User: The target is a SHOCT domain-containing protein from Alphaproteobacteria, possibly just one domain of it.

Target sequence: MSRLTTAERDALPDSAFALPGRRYPIPDETHARDALARASEMLHRGDLTQEEYDTIVRRARAVLGED

Starting nanobody: QVQLQESGGGLVQAGDSLRLSCTTSGSGFTIVEIGWFRQAPGEEREFGASIFGRGIPVYADSVKGRFTISRDNAKNTVYLQMNSLKAEDTAVYYCAAVVRYYSTGSRSTGYWGQGTQVTVSS

Modelled complex:
């Protein structure tokens, strides 16, 4: 079992992040669940657009196998 | 057209359990997310727990291990089982859903319930 260190996170390709700017990392199921929780929180705070929310949810669910 | 109806709030003592329910009604949409936010007096509404898609539960760190979210699709109801309640869990609990209507294509829309009061005395 391995955990992502800062160095491991920095080595991830941009495609392992749900949004541009390396926001919302989704390299595995644990991070995909974290991204869903954060997206819900930020949408309801007004700190995400609906389009950004929809993108995060779609991509995180794909990592979790629920296309 | 989506309607959310909460129930199950009340006054309990620290250490007790309580189960909240939220029933959805309406048609012509799919549910992207449904869950619970809470608002303590003088604070902003904060995320508690939600279910995405077919049953992916997610939790705020403050409630992990104590709260369990579940869904009964036959009853169009989502539940929040709250165990080991603490005084700081005192809040109005709002059911919240994000849905996608067939008529609006891929755009999703958020809805709130009216809220149910949970008061935990210490």
């Amino acid at each position: 079992m391995s955990r992502l260190t800062t160095a491991e996170r920095d080595a991830l390709p941009d495609s392992a992040f749900a949004l541009p700017g390396r926001r919302y990392p989704i390299p595995d199921e644990t991070h995909a669940r974290d991204a869903l929780a954060r997206a819900s929180e930020m949408l309801h705070r007004g700190d995400l657009t609906q389009e950004e929310y929809d993108t995060i949810v779609r991509r995180a669910r794909a990592v979790l196998g629920e296309d | 057209q989506v309607q959310l109806q909460e129930s199950g709030g009340g006054l309990v003592q620290a250490g007790d359990s309580l189960r909240l329910s939220c029933t959805t009604s309406g048609s012509g949409f799919t549910i992207v997310e449904i869950g619970w936010f809470r608002q303590a007096p003088g604070e902003e509404r904060e995320f508690g727990a939600s279910i995405f898609g077919r049953g992916i539960p997610v939790y705020a760190d403050s409630v992990k291990g104590r709260f369990t979210i579940s869904r009964d699709n036959a009853k169009n109801t989502v539940y929040l089982q709250m165990n080991s309640l603490k005084a700081e869990d005192t809040a109005v609990y709002y059911c919240a859903a994000v849905v996608r209507y067939y008529s609006t294509g891929s755009r999703s829309t958020g809805y709130w319930g009216q809220g149910t009061q949970v008061t935990v005395s210490s």

Where is the site?

Reply: It is mostly helical, running from target Arg33 to Leu64, with Glu66 in a loop. Hydrophobic Leu36 and Val57 lie among polar residues such as Ser40, His44, Tyr53 and Asp54. All structures and outcomes here are computed, with no affinity measured. Numbering is sequential along each chain, without an antibody scheme.

User: What does the mutation S106A do in the first round?

Reply: Predicted binding is essentially unchanged. This CDR3 position only grazes target Asp54 as serine or alanine, so the hydroxyl seems dispensable. The starting design remains the running best.

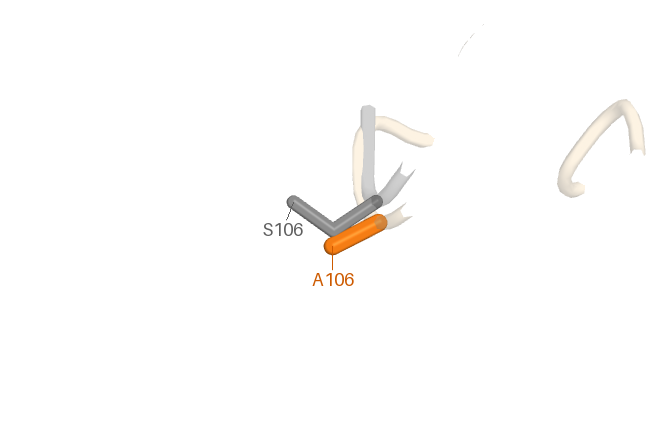
S106A, with no target residue near enough to draw; close-ups show old side chains in gray, new ones in orange and target residues in blue. In every panel, a dashed line is a polar contact in that particular model; only those that persist from model to model count as bonds in the text.

User: What about F52I, in CDR2?

Reply: Computed binding goes down. Binder Phe52 rests against target Leu36, Tyr53 and Val57, whereas isoleucine keeps only Leu36. It is still hydrophobic, but apparently too small to span the patch.

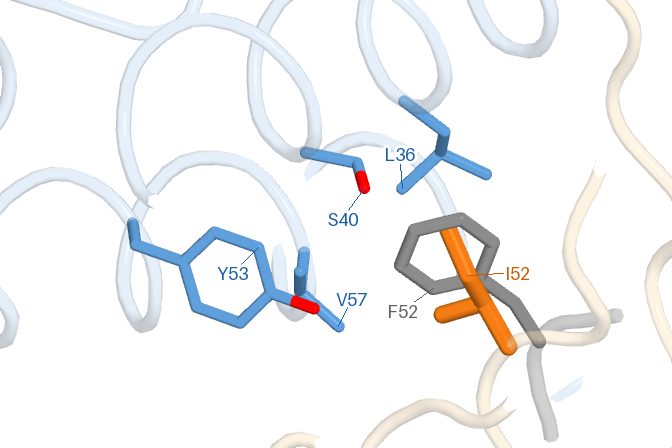
F52I with target Leu36, Ser40, Tyr53 and Val57.

User: And S50Y/F52S?

Reply: The pair is strongly disfavored by the calculation. Binder Ser50 lies at the edge of contact with target Ser40, so tyrosine might crowd it, while serine at 52 removes the aromatic ring. The variant cannot be placed reliably, and neither mutation can be blamed alone.

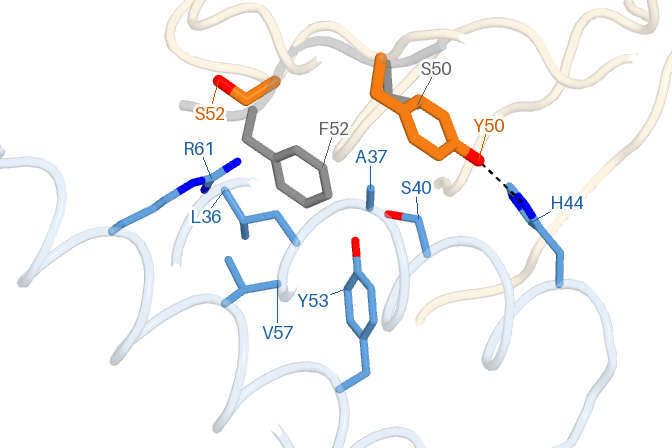
S50Y/F52S with target residues including Leu36, Ser40, Tyr53 and Val57.

User: How does V98L fare, in CDR3?

Reply: It comes out level in the prediction. Leucine keeps valine's contact with target Tyr53 and also reaches Leu43, but binder Ser108 loses its hydrogen bond to target Gln50. The gain and loss may cancel, and Val98 stays.

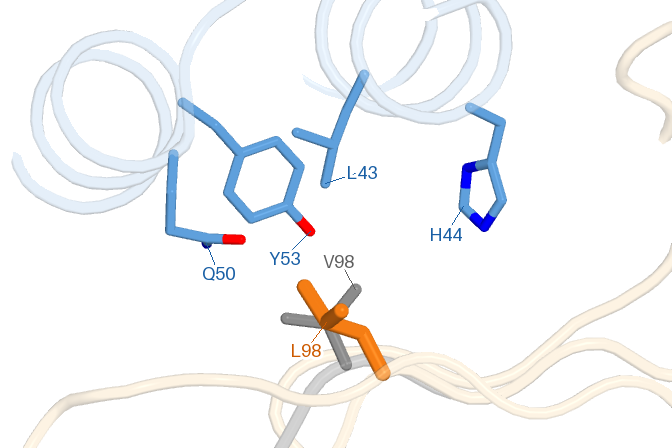
V98L with target Leu43, His44, Gln50 and Tyr53.

User: What happens with G55S, in CDR2?

Reply: Predicted binding is improved, and G55S joins the running best. Glycine brushes target Glu66, and serine makes no consistent contact in this model. Binder Ile56 now meets target Arg61, while hydrogen bonds vanish between the binder's Arg54 backbone and target Glu66, and between binder Ser108 and target Gln50. These contacts do not readily explain the gain; serine may restrain the loop.

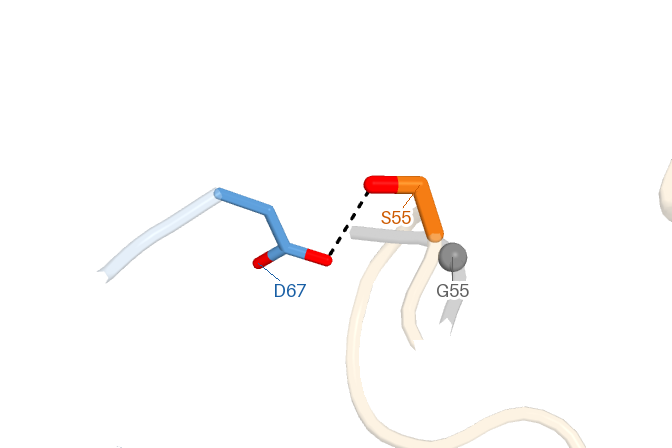
G55S with target Asp67.

User: And R54K, next door?

Reply: Computed binding holds steady. Arginine skims target Asp67, and lysine skims Glu66 and Asp67. Either offers a positive charge near this acidic tail without gripping it, so Arg54 stays.

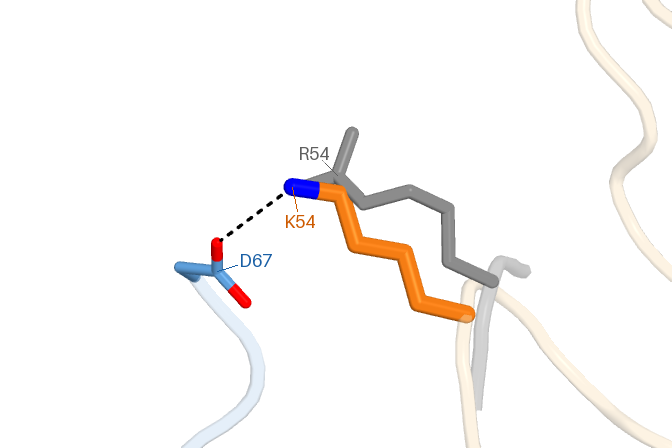
R54K with target Asp67.

User: What does V32L do in CDR1?

Reply: The calculation has no real preference. Valine leans on target Tyr53, while leucine only grazes Asp54; elsewhere, binder Phe37 gains contact with target Ser40. This looks like an even trade, and the running best stands.

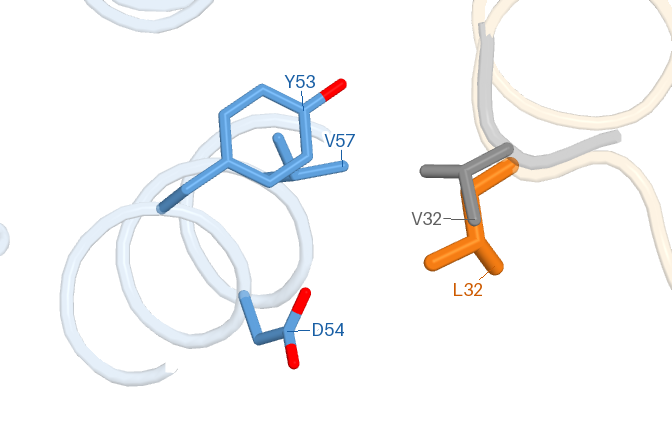
V32L with target Tyr53, Asp54 and Val57.

User: What about F52I with Ser55 in place?

Reply: It comes out behind in the prediction. Here phenylalanine covers target Leu36 and Val57, while isoleucine touches Leu36 and Arg61. Losing Val57 again suggests that the ring's reach across the hydrophobic patch matters.

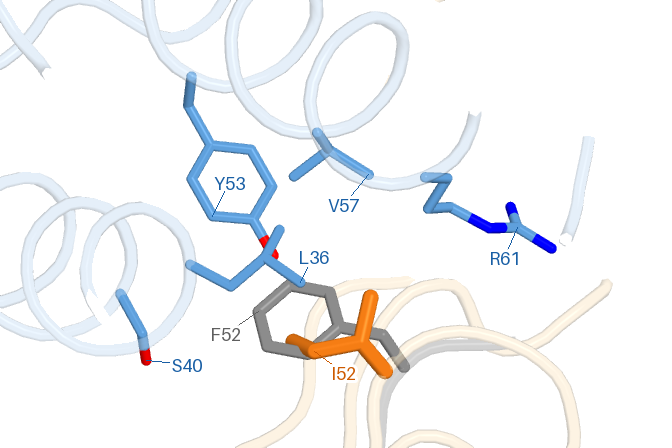
F52I with target Leu36, Ser40, Tyr53, Val57 and Arg61.

User: And F52K?

Reply: Predicted binding is sharply reduced. The ring's contacts with target Leu36 and Val57 give way to no dependable arrangement at all. A flexible, charged side chain probably suits this greasy surface poorly.

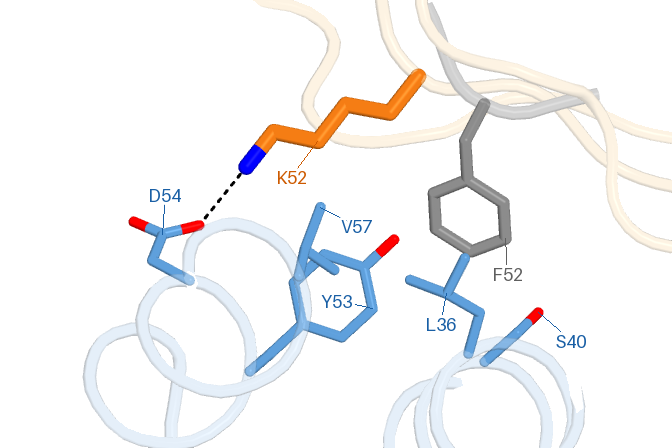
F52K with target Leu36, Ser40, Tyr53, Asp54 and Val57.

User: How about F52D?

Reply: Computed binding goes down steeply. The nanobody shifts, aspartate forms a salt bridge with target Arg61, and binder Ser108 regains its hydrogen bond to target Gln50. These apparently cannot replace the lost packing against Leu36 and Val57, so Phe52 stays.

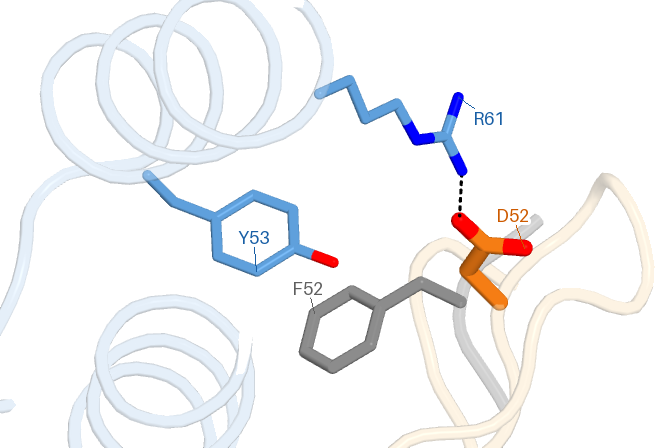
F52D with target Tyr53 and Arg61, the old binder laid onto the new pose.

User: What does G110T do in CDR3?

Reply: Predicted binding is about the same. Glycine has no lasting target contact, and threonine only brushes target Leu43, His44 and Gln50, while binder Phe37 loses touch with target Glu41. There seems to be room here, but threonine is not kept.

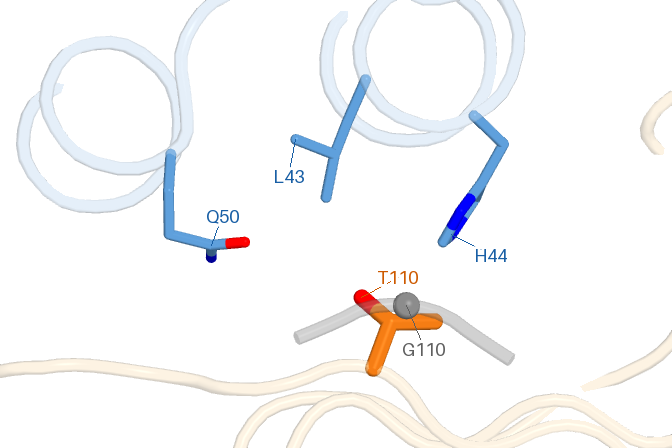
G110T with target Leu43, His44 and Gln50.

User: And G110R?

Reply: This one is favored by the calculation and enters the running best. Where glycine offered nothing steady, arginine hydrogen-bonds to the side chain and backbone of target Ser40, probably because it has the length that threonine lacks. The binder's Arg45 also settles against target His44 with a backbone hydrogen bond, and binder Ser108 bonds to target Gln50 again.

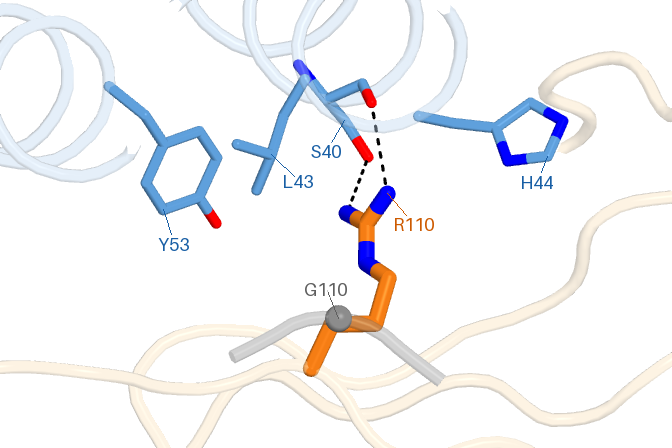
G110R with target Ser40, Leu43, His44 and Tyr53.

User: What comes of E33D/V58W?

Reply: The pair comes out far behind in the prediction. Binder Glu33 hydrogen-bonds to target Ser40 and Tyr53, and binder Val58 fits against target Arg33, Leu36 and Ala37. The variant has no trustworthy placement. Aspartate may be too short or tryptophan too bulky, but this round cannot separate them.

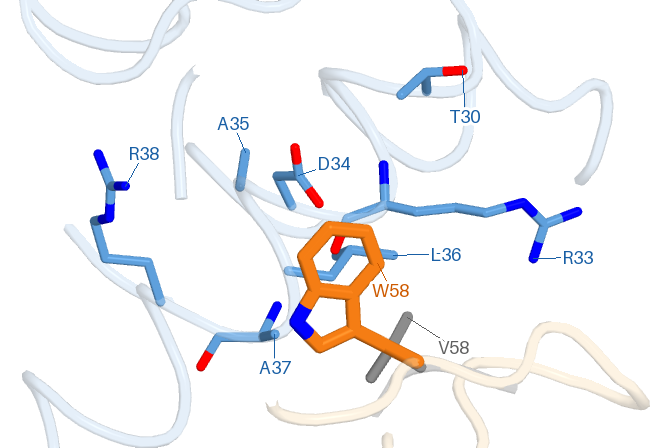
V58W with target residues including Arg33, Leu36 and Ala37, the variant laid onto the earlier design's pose.

User: What about E33F alone?

Reply: Predicted binding is greatly reduced, and the model finds no convincing way to dock it. Phenylalanine cannot accept glutamate's hydrogen bonds from target Ser40 and Tyr53, and its bulk may also get in the way.

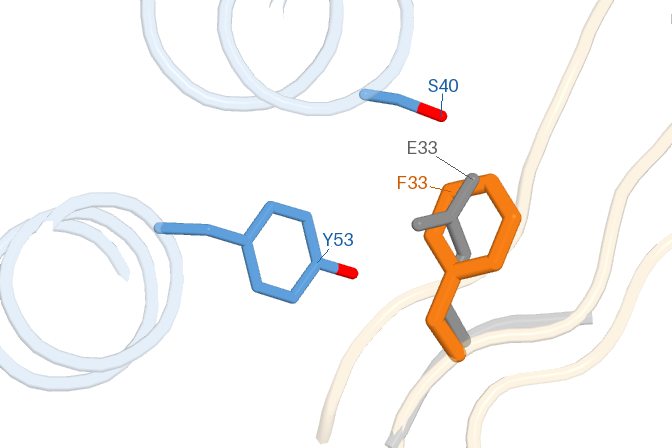
E33F with target Ser40 and Tyr53, the variant laid onto the earlier design's pose.

User: And E33S?

Reply: The calculation strongly disfavors it. Serine keeps the hydrogen bond to target Tyr53 but loses Ser40. Binder Arg110 gains contact with target Leu43, yet binder Phe37 and Val58 part from target Glu41 and Arg33, respectively. A hydrogen bond that the running best makes from binder Ser55 to target Glu66 also disappears. Glutamate's reach between the target hydroxyls appears to steady the wider interface, so it stays.

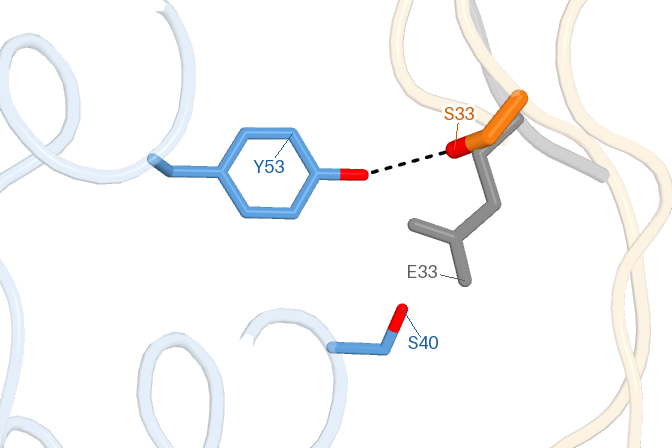
E33S with target Ser40 and Tyr53.

User: How does V98N/R107Q fare?

Reply: Computed binding goes up, and both mutations are carried forward. Asparagine lies against target Tyr53 as valine did, while Gln107 contacts target Gln50 where arginine only skimmed Asp54. Binder Ser108 adds a backbone hydrogen bond to target Asp54, and binder Arg110 meets target Leu43 but gives up its bond to the Ser40 backbone. The loop may sit better on this polar surface, though neither mutation can be credited separately.

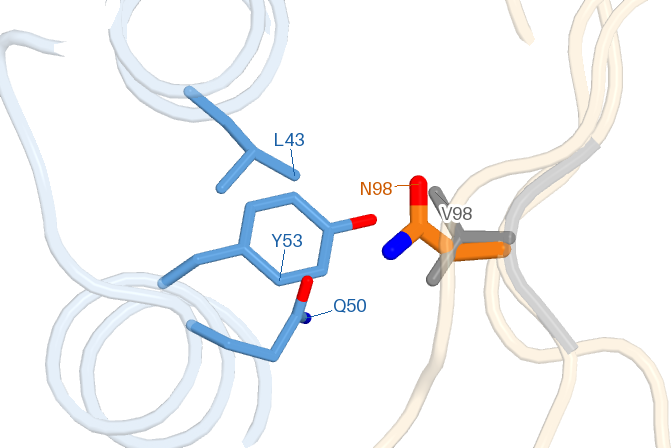
V98N with target Leu43, Gln50 and Tyr53.

User: Which design is best overall?

Reply: The one carrying G55S/V98N/R107Q/G110R. It comes out far ahead of the start in the prediction, with a confidently modelled interface.

Final sequence: QVQLQESGGGLVQAGDSLRLSCTTSGSGFTIVEIGWFRQAPGEEREFGASIFGRSIPVYADSVKGRFTISRDNAKNTVYLQMNSLKAEDTAVYYCAANVRYYSTGSQSTRYWGQGTQVTVSS

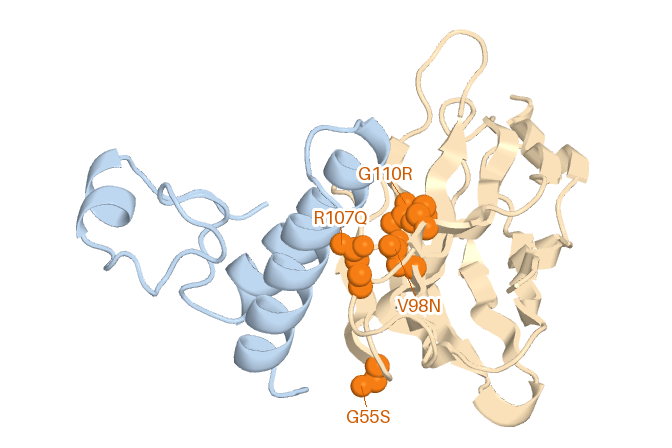
The whole final complex, with the target pale blue, the binder pale orange and side chains that differ from the start as orange spheres.

User: So what does this target want from a binder?

Reply: The predictions favor glutamate at binder position 33, linking target Ser40 and Tyr53, beside phenylalanine at 52, covering target Leu36, Tyr53 and Val57. They also favor a long hydrogen-bond donor, arginine, at 110 to reach target Ser40, and serine at 55, which bonds to target Glu66 in the final model. Asn98 and Gln107 are favored as a pair.

Around these, binder Phe37, Phe47 and Trp112 cover the target helix from Ala37 to His44, binder Ile56 and Val58 add hydrophobic contact, and binder Ser108 bonds to target Gln50 and Asp54. These are modelled contacts whose individual worth is untested. The swaps tried at binder positions 32, 54 and 106 make little predicted difference.

The calculations argue against shortening Glu33 or making it hydrophobic, and against replacing Phe52 with a smaller or charged side chain, even one that gains a salt bridge.